Student: The target is a (4Fe-4S)-binding protein from an Acidimicrobiales bacterium.

Target sequence: MPTRTYATDDLVVEWYAERCVHVARCLNALPEVFDTRKRPWIQPEHASTEAIIDAVEQCPTGALRYRHADGRPPRPVSETTVAFPVHNGPLVLRGRTQVLAQDGTTFTEEDRLALCRCGNSGNQPFCDNAHRRVAFEARPPTPTTAAESPDDRCPPQDEAFG

Starting minibinder: GLEFEIKQEKDHIILIIRFPNESEIKEHIFYDSGMFLNMILMVKENTDENGISEKDYQKFKKVSFKYYDEFKALQ

Tutor: All structures and binding effects here come from prediction, not from laboratory measurement.

Student: What does E54->A do? In the binder's second helix, E54 forms a salt bridge with target R39.

Tutor: Predicted affinity is about the same, and the starting design remains the parent. A54 makes no lasting contact, and binder N38 loses its contacts with the side chain of target H22 and its packing against C20. The salt bridge seems dispensable.

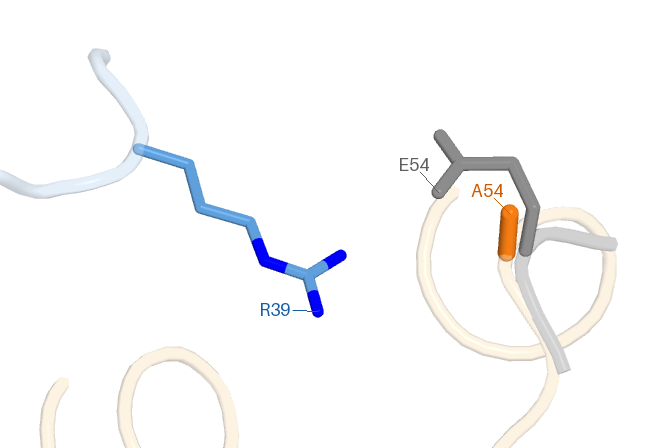
E54->A beside target R39, with the old side chain gray, the new one orange and the target blue. Dashes in these pictures mark polar contacts in a single prediction; the text goes by what most predictions agree on, which may be fewer bonds.

Student: How about L37->Y with E45->M, in the first helix? L37 rests against target H22. E45 touches target R4, Y6, P40 and W41, hydrogen-bonding to all but P40.

Tutor: Predicted affinity falls sharply, and the mutant has no reliable placement on the target. Methionine cannot reproduce the carboxylate's hydrogen bonds, and tyrosine may crowd H22, but either could be responsible.

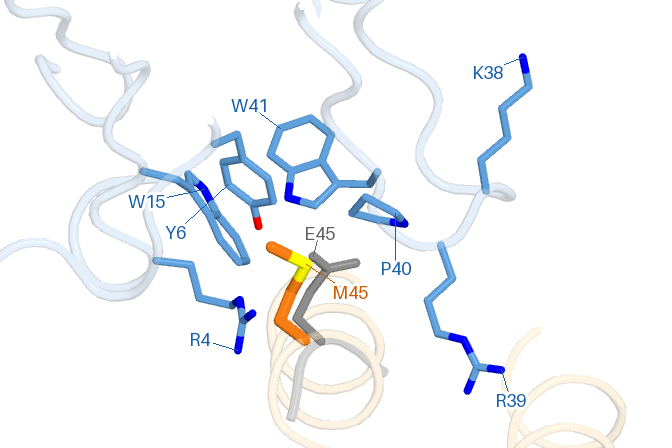
E45->M overlaid on the parent's pose, near target R4, Y6, P40 and W41.

Student: And L41->F? This first-helix leucine nestles against target W15, T36 and W41.

Tutor: The predicted effect is strongly negative, with no dependable binding arrangement. Phenylalanine is also hydrophobic, but its rigid ring may not fit the space beside the tryptophans.

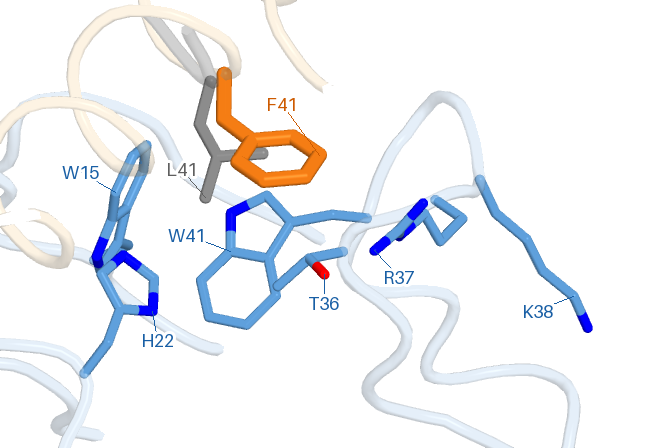
L41->F overlaid on the parent's pose, near target W15, T36 and W41.

Student: What about K44->W with E45->R? Binder K44 hydrogen-bonds to the backbone of target K38 and lies along R39, while E45 bonds to R4, Y6 and W41.

Tutor: That mutant comes out far behind in the prediction, its position uncertain. Tryptophan replaces a flexible amine with a bulky ring, and arginine brings positive charge near target R4 and R39. Both are plausible causes.

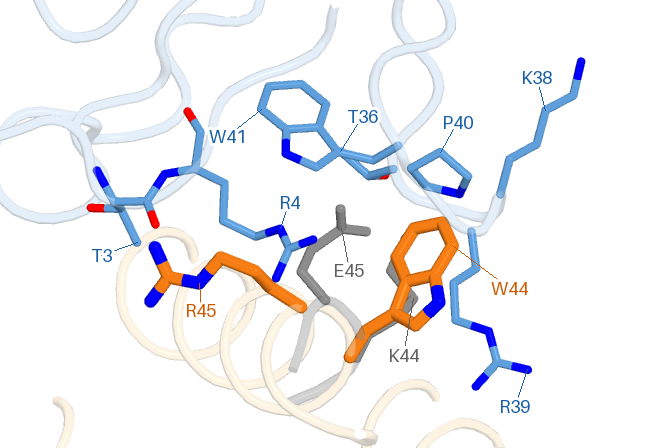
K44->W and E45->R overlaid on the parent's pose, near target R4, K38, R39 and W41.

Student: What if L41->A shortens the side chain touching target W15, T36 and W41?

Tutor: This is expected to reduce affinity greatly, and no trustworthy complex emerges. Alanine probably leaves a gap. Since phenylalanine also fares poorly, the site seems to need leucine's size and shape.

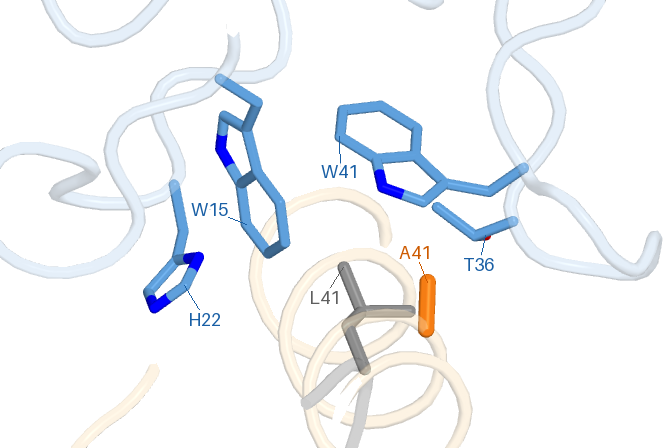
L41->A with target W15, H22, T36 and W41.

Student: Suppose Y31->F accompanies L41->F. Y31, in a binder loop, leans on target R133, and L41 on the tryptophans and T36.

Tutor: Predicted affinity is much lower, and the docking is unresolved. L41->F does that alone, so this says little about Y31.

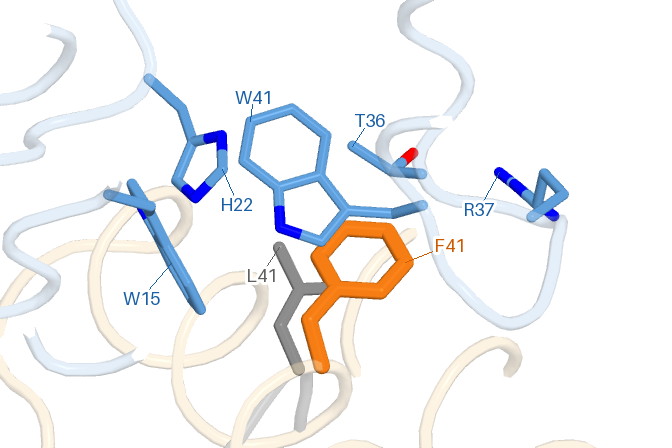
L41->F from the double mutant, overlaid on the parent's pose near target W15, T36 and W41.

Student: Then what does Y31->F do by itself, at the contact with target R133?

Tutor: Predicted affinity falls, though less steeply, and the pose is again uncertain. Only the hydroxyl is removed, which suggests it matters. Y31 shows no hydrogen bond to the target, however, so the contacts don't explain why.

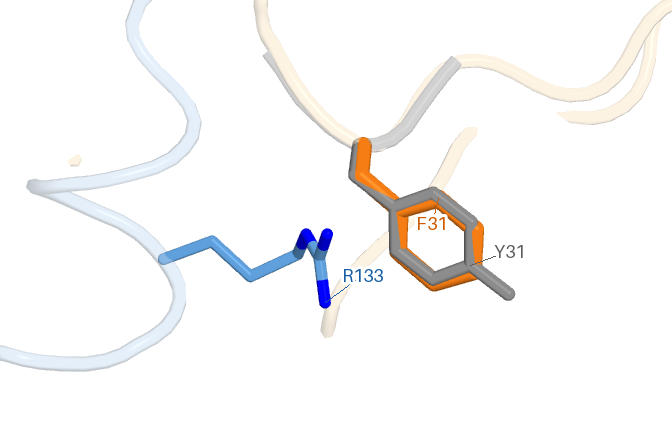
Y31->F overlaid on the parent's pose, beside target R133.

Student: And M35->E? In the first helix, M35 touches target V21 and D128.

Tutor: It lands far behind in the prediction, without a settled pose. A carboxylate would probably be repelled by D128 and poorly suited to the nonpolar V21.

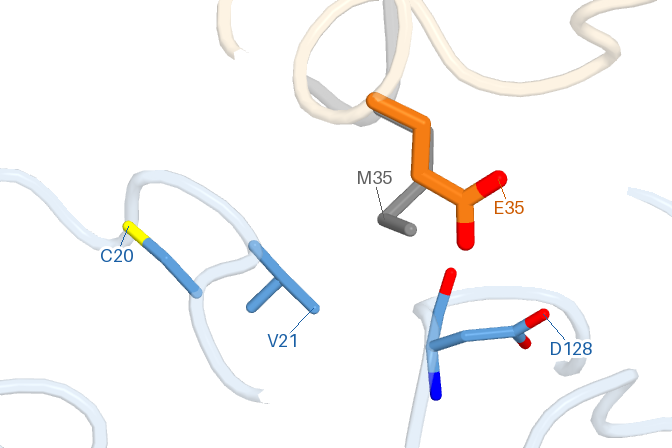
M35->E overlaid on the parent's pose, near target C20, V21 and D128.

Student: How does M35->A fare with M42->E? Binder M35 meets target V21 and D128, and M42, further along the helix, meets T3 and A17.

Tutor: The predicted effect is heavily negative, and the binder's placement is unclear. Alanine has little reach, and glutamate may bury a charge against A17, but their effects can't be separated.

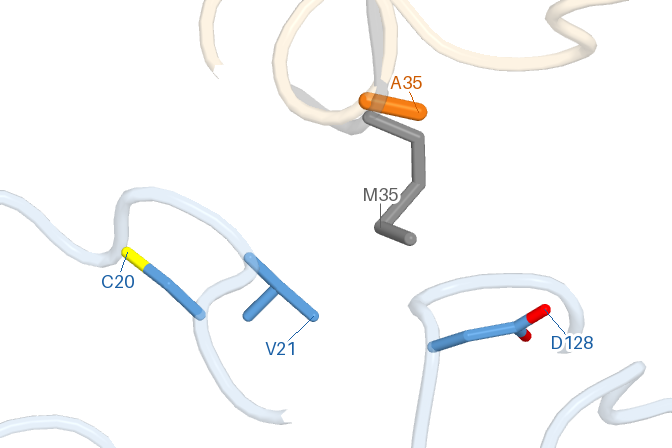
M35->A overlaid on the parent's pose, near target C20, V21 and D128.

Student: What about E45->K with Y57->W? E45 bonds to target R4, Y6 and W41, and Y57, in the second helix, lies against target R39.

Tutor: Predicted affinity drops a long way, with no convincing complex. Lysine, like arginine, reverses the charge at 45 and cannot accept hydrogen bonds. The larger ring at 57 may contribute too.

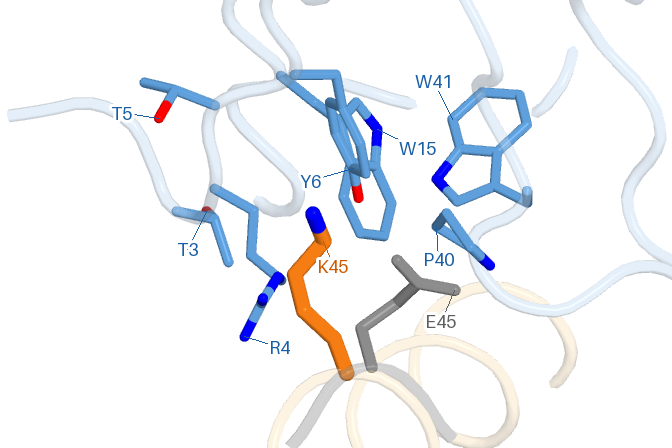
E45->K overlaid on the parent's pose, near target R4, Y6, P40 and W41.

Student: And G34->S with E45->D? In the first helix, G34 only grazes target V21 and H22, while E45 contacts R4, Y6, P40 and W41.

Tutor: Predicted affinity rises, and this mutant becomes the parent. S34 fits against V21 and H22 and hydrogen-bonds to target N129 and the V21 backbone. D45 still touches P40 and bonds to Y6 and the W41 backbone, but leaves R4. Binder M42 and K44 gain backbone hydrogen bonds to R4 and R39 respectively, while some contacts go, including binder E49's salt bridge to R4. Serine may fill unused space while aspartate preserves the acid's role, though neither is tested alone.

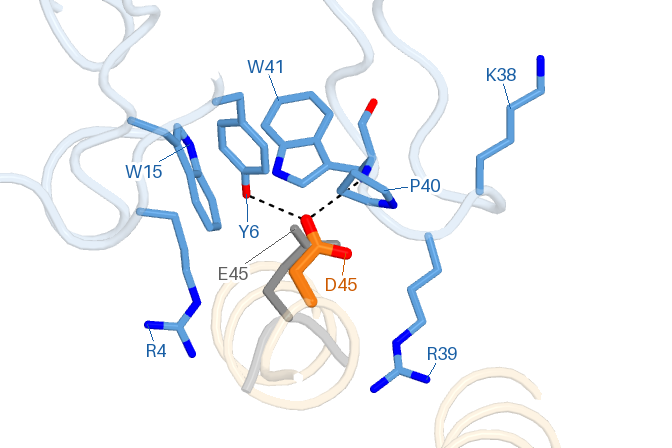
E45->D with target R4, Y6, P40 and W41.

Student: What do M35->Q and V43->I do? M35 touches target V21 and D128, and V43, in the same helix, has no persistent target contact.

Tutor: Together they are expected to enhance affinity, and both are carried forward. Q35 only brushes target A17, C20, V21 and D128, and I43 still makes no steady contact. Binder T47 gains a hydrogen bond to R39, and D45's backbone gains one to R4. S34's bond to V21 is lost, as are M42's contacts with R4 and A17. Unlike glutamate, glutamine puts no charge near D128, which may make it tolerable, but the source of the gain is unclear.

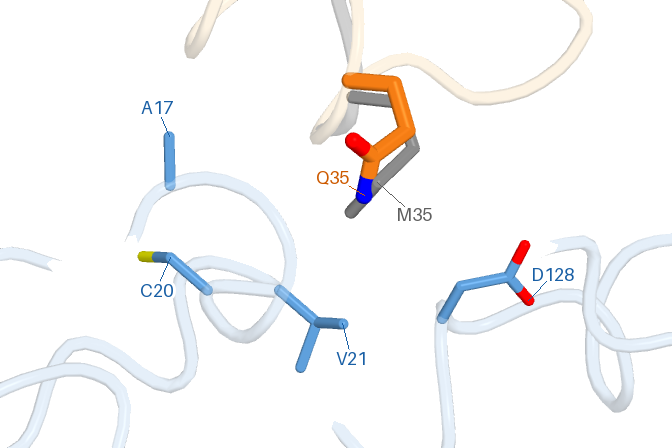
M35->Q with target A17, C20, V21 and D128.

Student: How about M42->I with T47->S, both in the first helix? M42 now rests on target T3 and W15, and T47 hydrogen-bonds to R39.

Tutor: Predicted affinity is far lower, and no reliable pose remains. Branched isoleucine may not settle where flexible methionine does. Serine keeps a hydroxyl but might hold it less firmly, so either could matter.

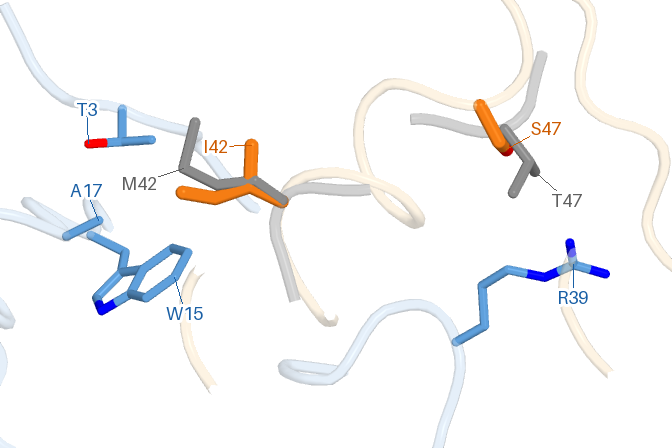
M42->I and T47->S overlaid on the parent's pose, near target T3, W15, A17 and R39.

Student: And K61->R? From the second helix, K61 lies against target R37 and hydrogen-bonds to its backbone.

Tutor: It comes out ahead in the prediction and becomes the parent. R61 keeps the backbone bond but not the packing, and binder K44 regains its packing against target R39. Arginine's guanidinium may reach the backbone carbonyl at a better angle, though the contacts don't establish that.

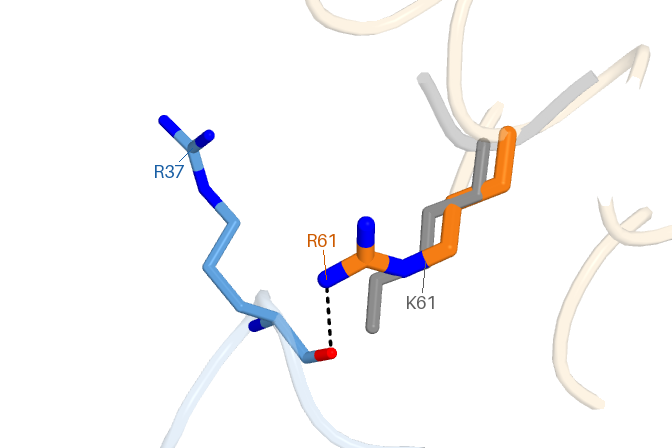
K61->R beside target R37.

Student: What about N50->L in the first helix with A73->K in the second? Neither original residue steadily touches the target.

Tutor: The predicted effect is strongly negative, and the binding arrangement becomes uncertain. Direct contacts offer no explanation, though the binder's own fold might be disturbed.

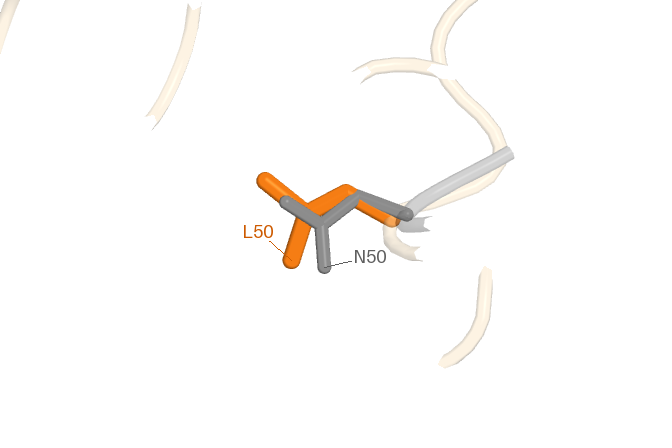
N50->L overlaid on the parent's pose, with no target residue close enough to draw.

Student: And D32->R with Y57->Q? In the binder's loop, D32 hydrogen-bonds to target N129, while Y57 lies against target R39.

Tutor: Predicted affinity falls steeply, with no dependable placement. Arginine probably cannot replace the short acid's hydrogen bond, and glutamine removes the ring beside R39. Their shares are unknown.

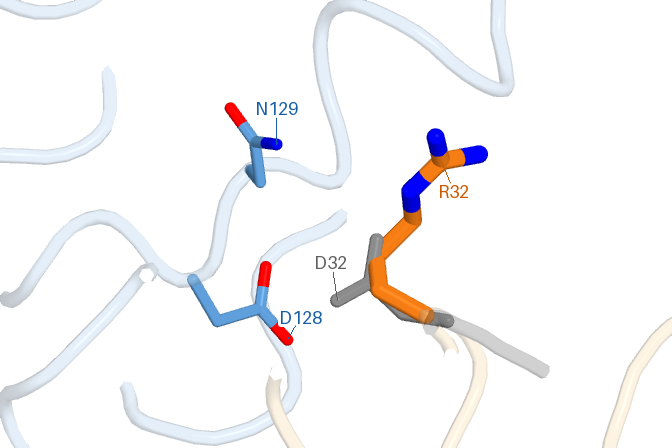
D32->R with target D128 and N129.

Student: Which design is best overall?

Tutor: The one carrying G34->S, M35->Q, V43->I, E45->D and K61->R. Its predicted affinity is much higher than the starting design's, and its interface is confidently modelled.

Final sequence: GLEFEIKQEKDHIILIIRFPNESEIKEHIFYDSSQFLNMILMIKDNTDENGISEKDYQKFRKVSFKYYDEFKALQ

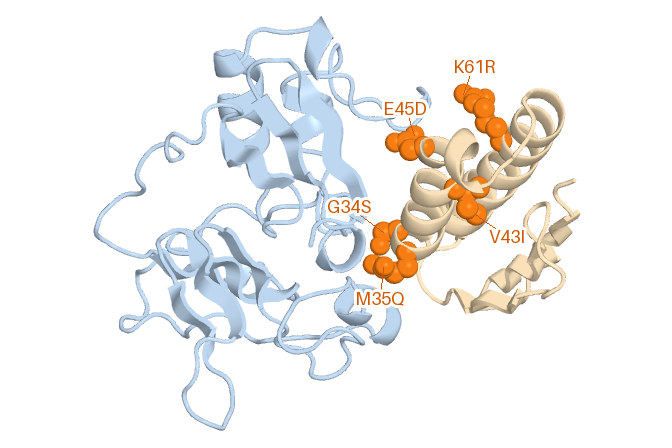
The final complex, with the target pale blue, the binder pale orange and the changed side chains as orange spheres.

Student: What does this target want from a binder?

Tutor: The predictions favor a first helix with leucine at 41 against target W15, T36 and W41, and an acid at 45 bonding to Y6 and the W41 backbone. The best design also has a small polar serine at 34, neutral glutamine at 35 and methionine at 42, though these are judged only in paired mutations. Binder L37 and N38 meet target H22, and K44 bonds to the K38 backbone.

Around that core, they favor tyrosine at 31 against target R133 and arginine at 61 for the R37 backbone. Binder D32 and Y57 seem worth keeping, while E54's salt bridge appears optional.

The clearest things to avoid are phenylalanine or alanine at 41, glutamate at 35 and loss of the hydroxyl at 31. Positive charge at 45 also looks unfavorable, and even positions away from the target cannot be assumed free to change.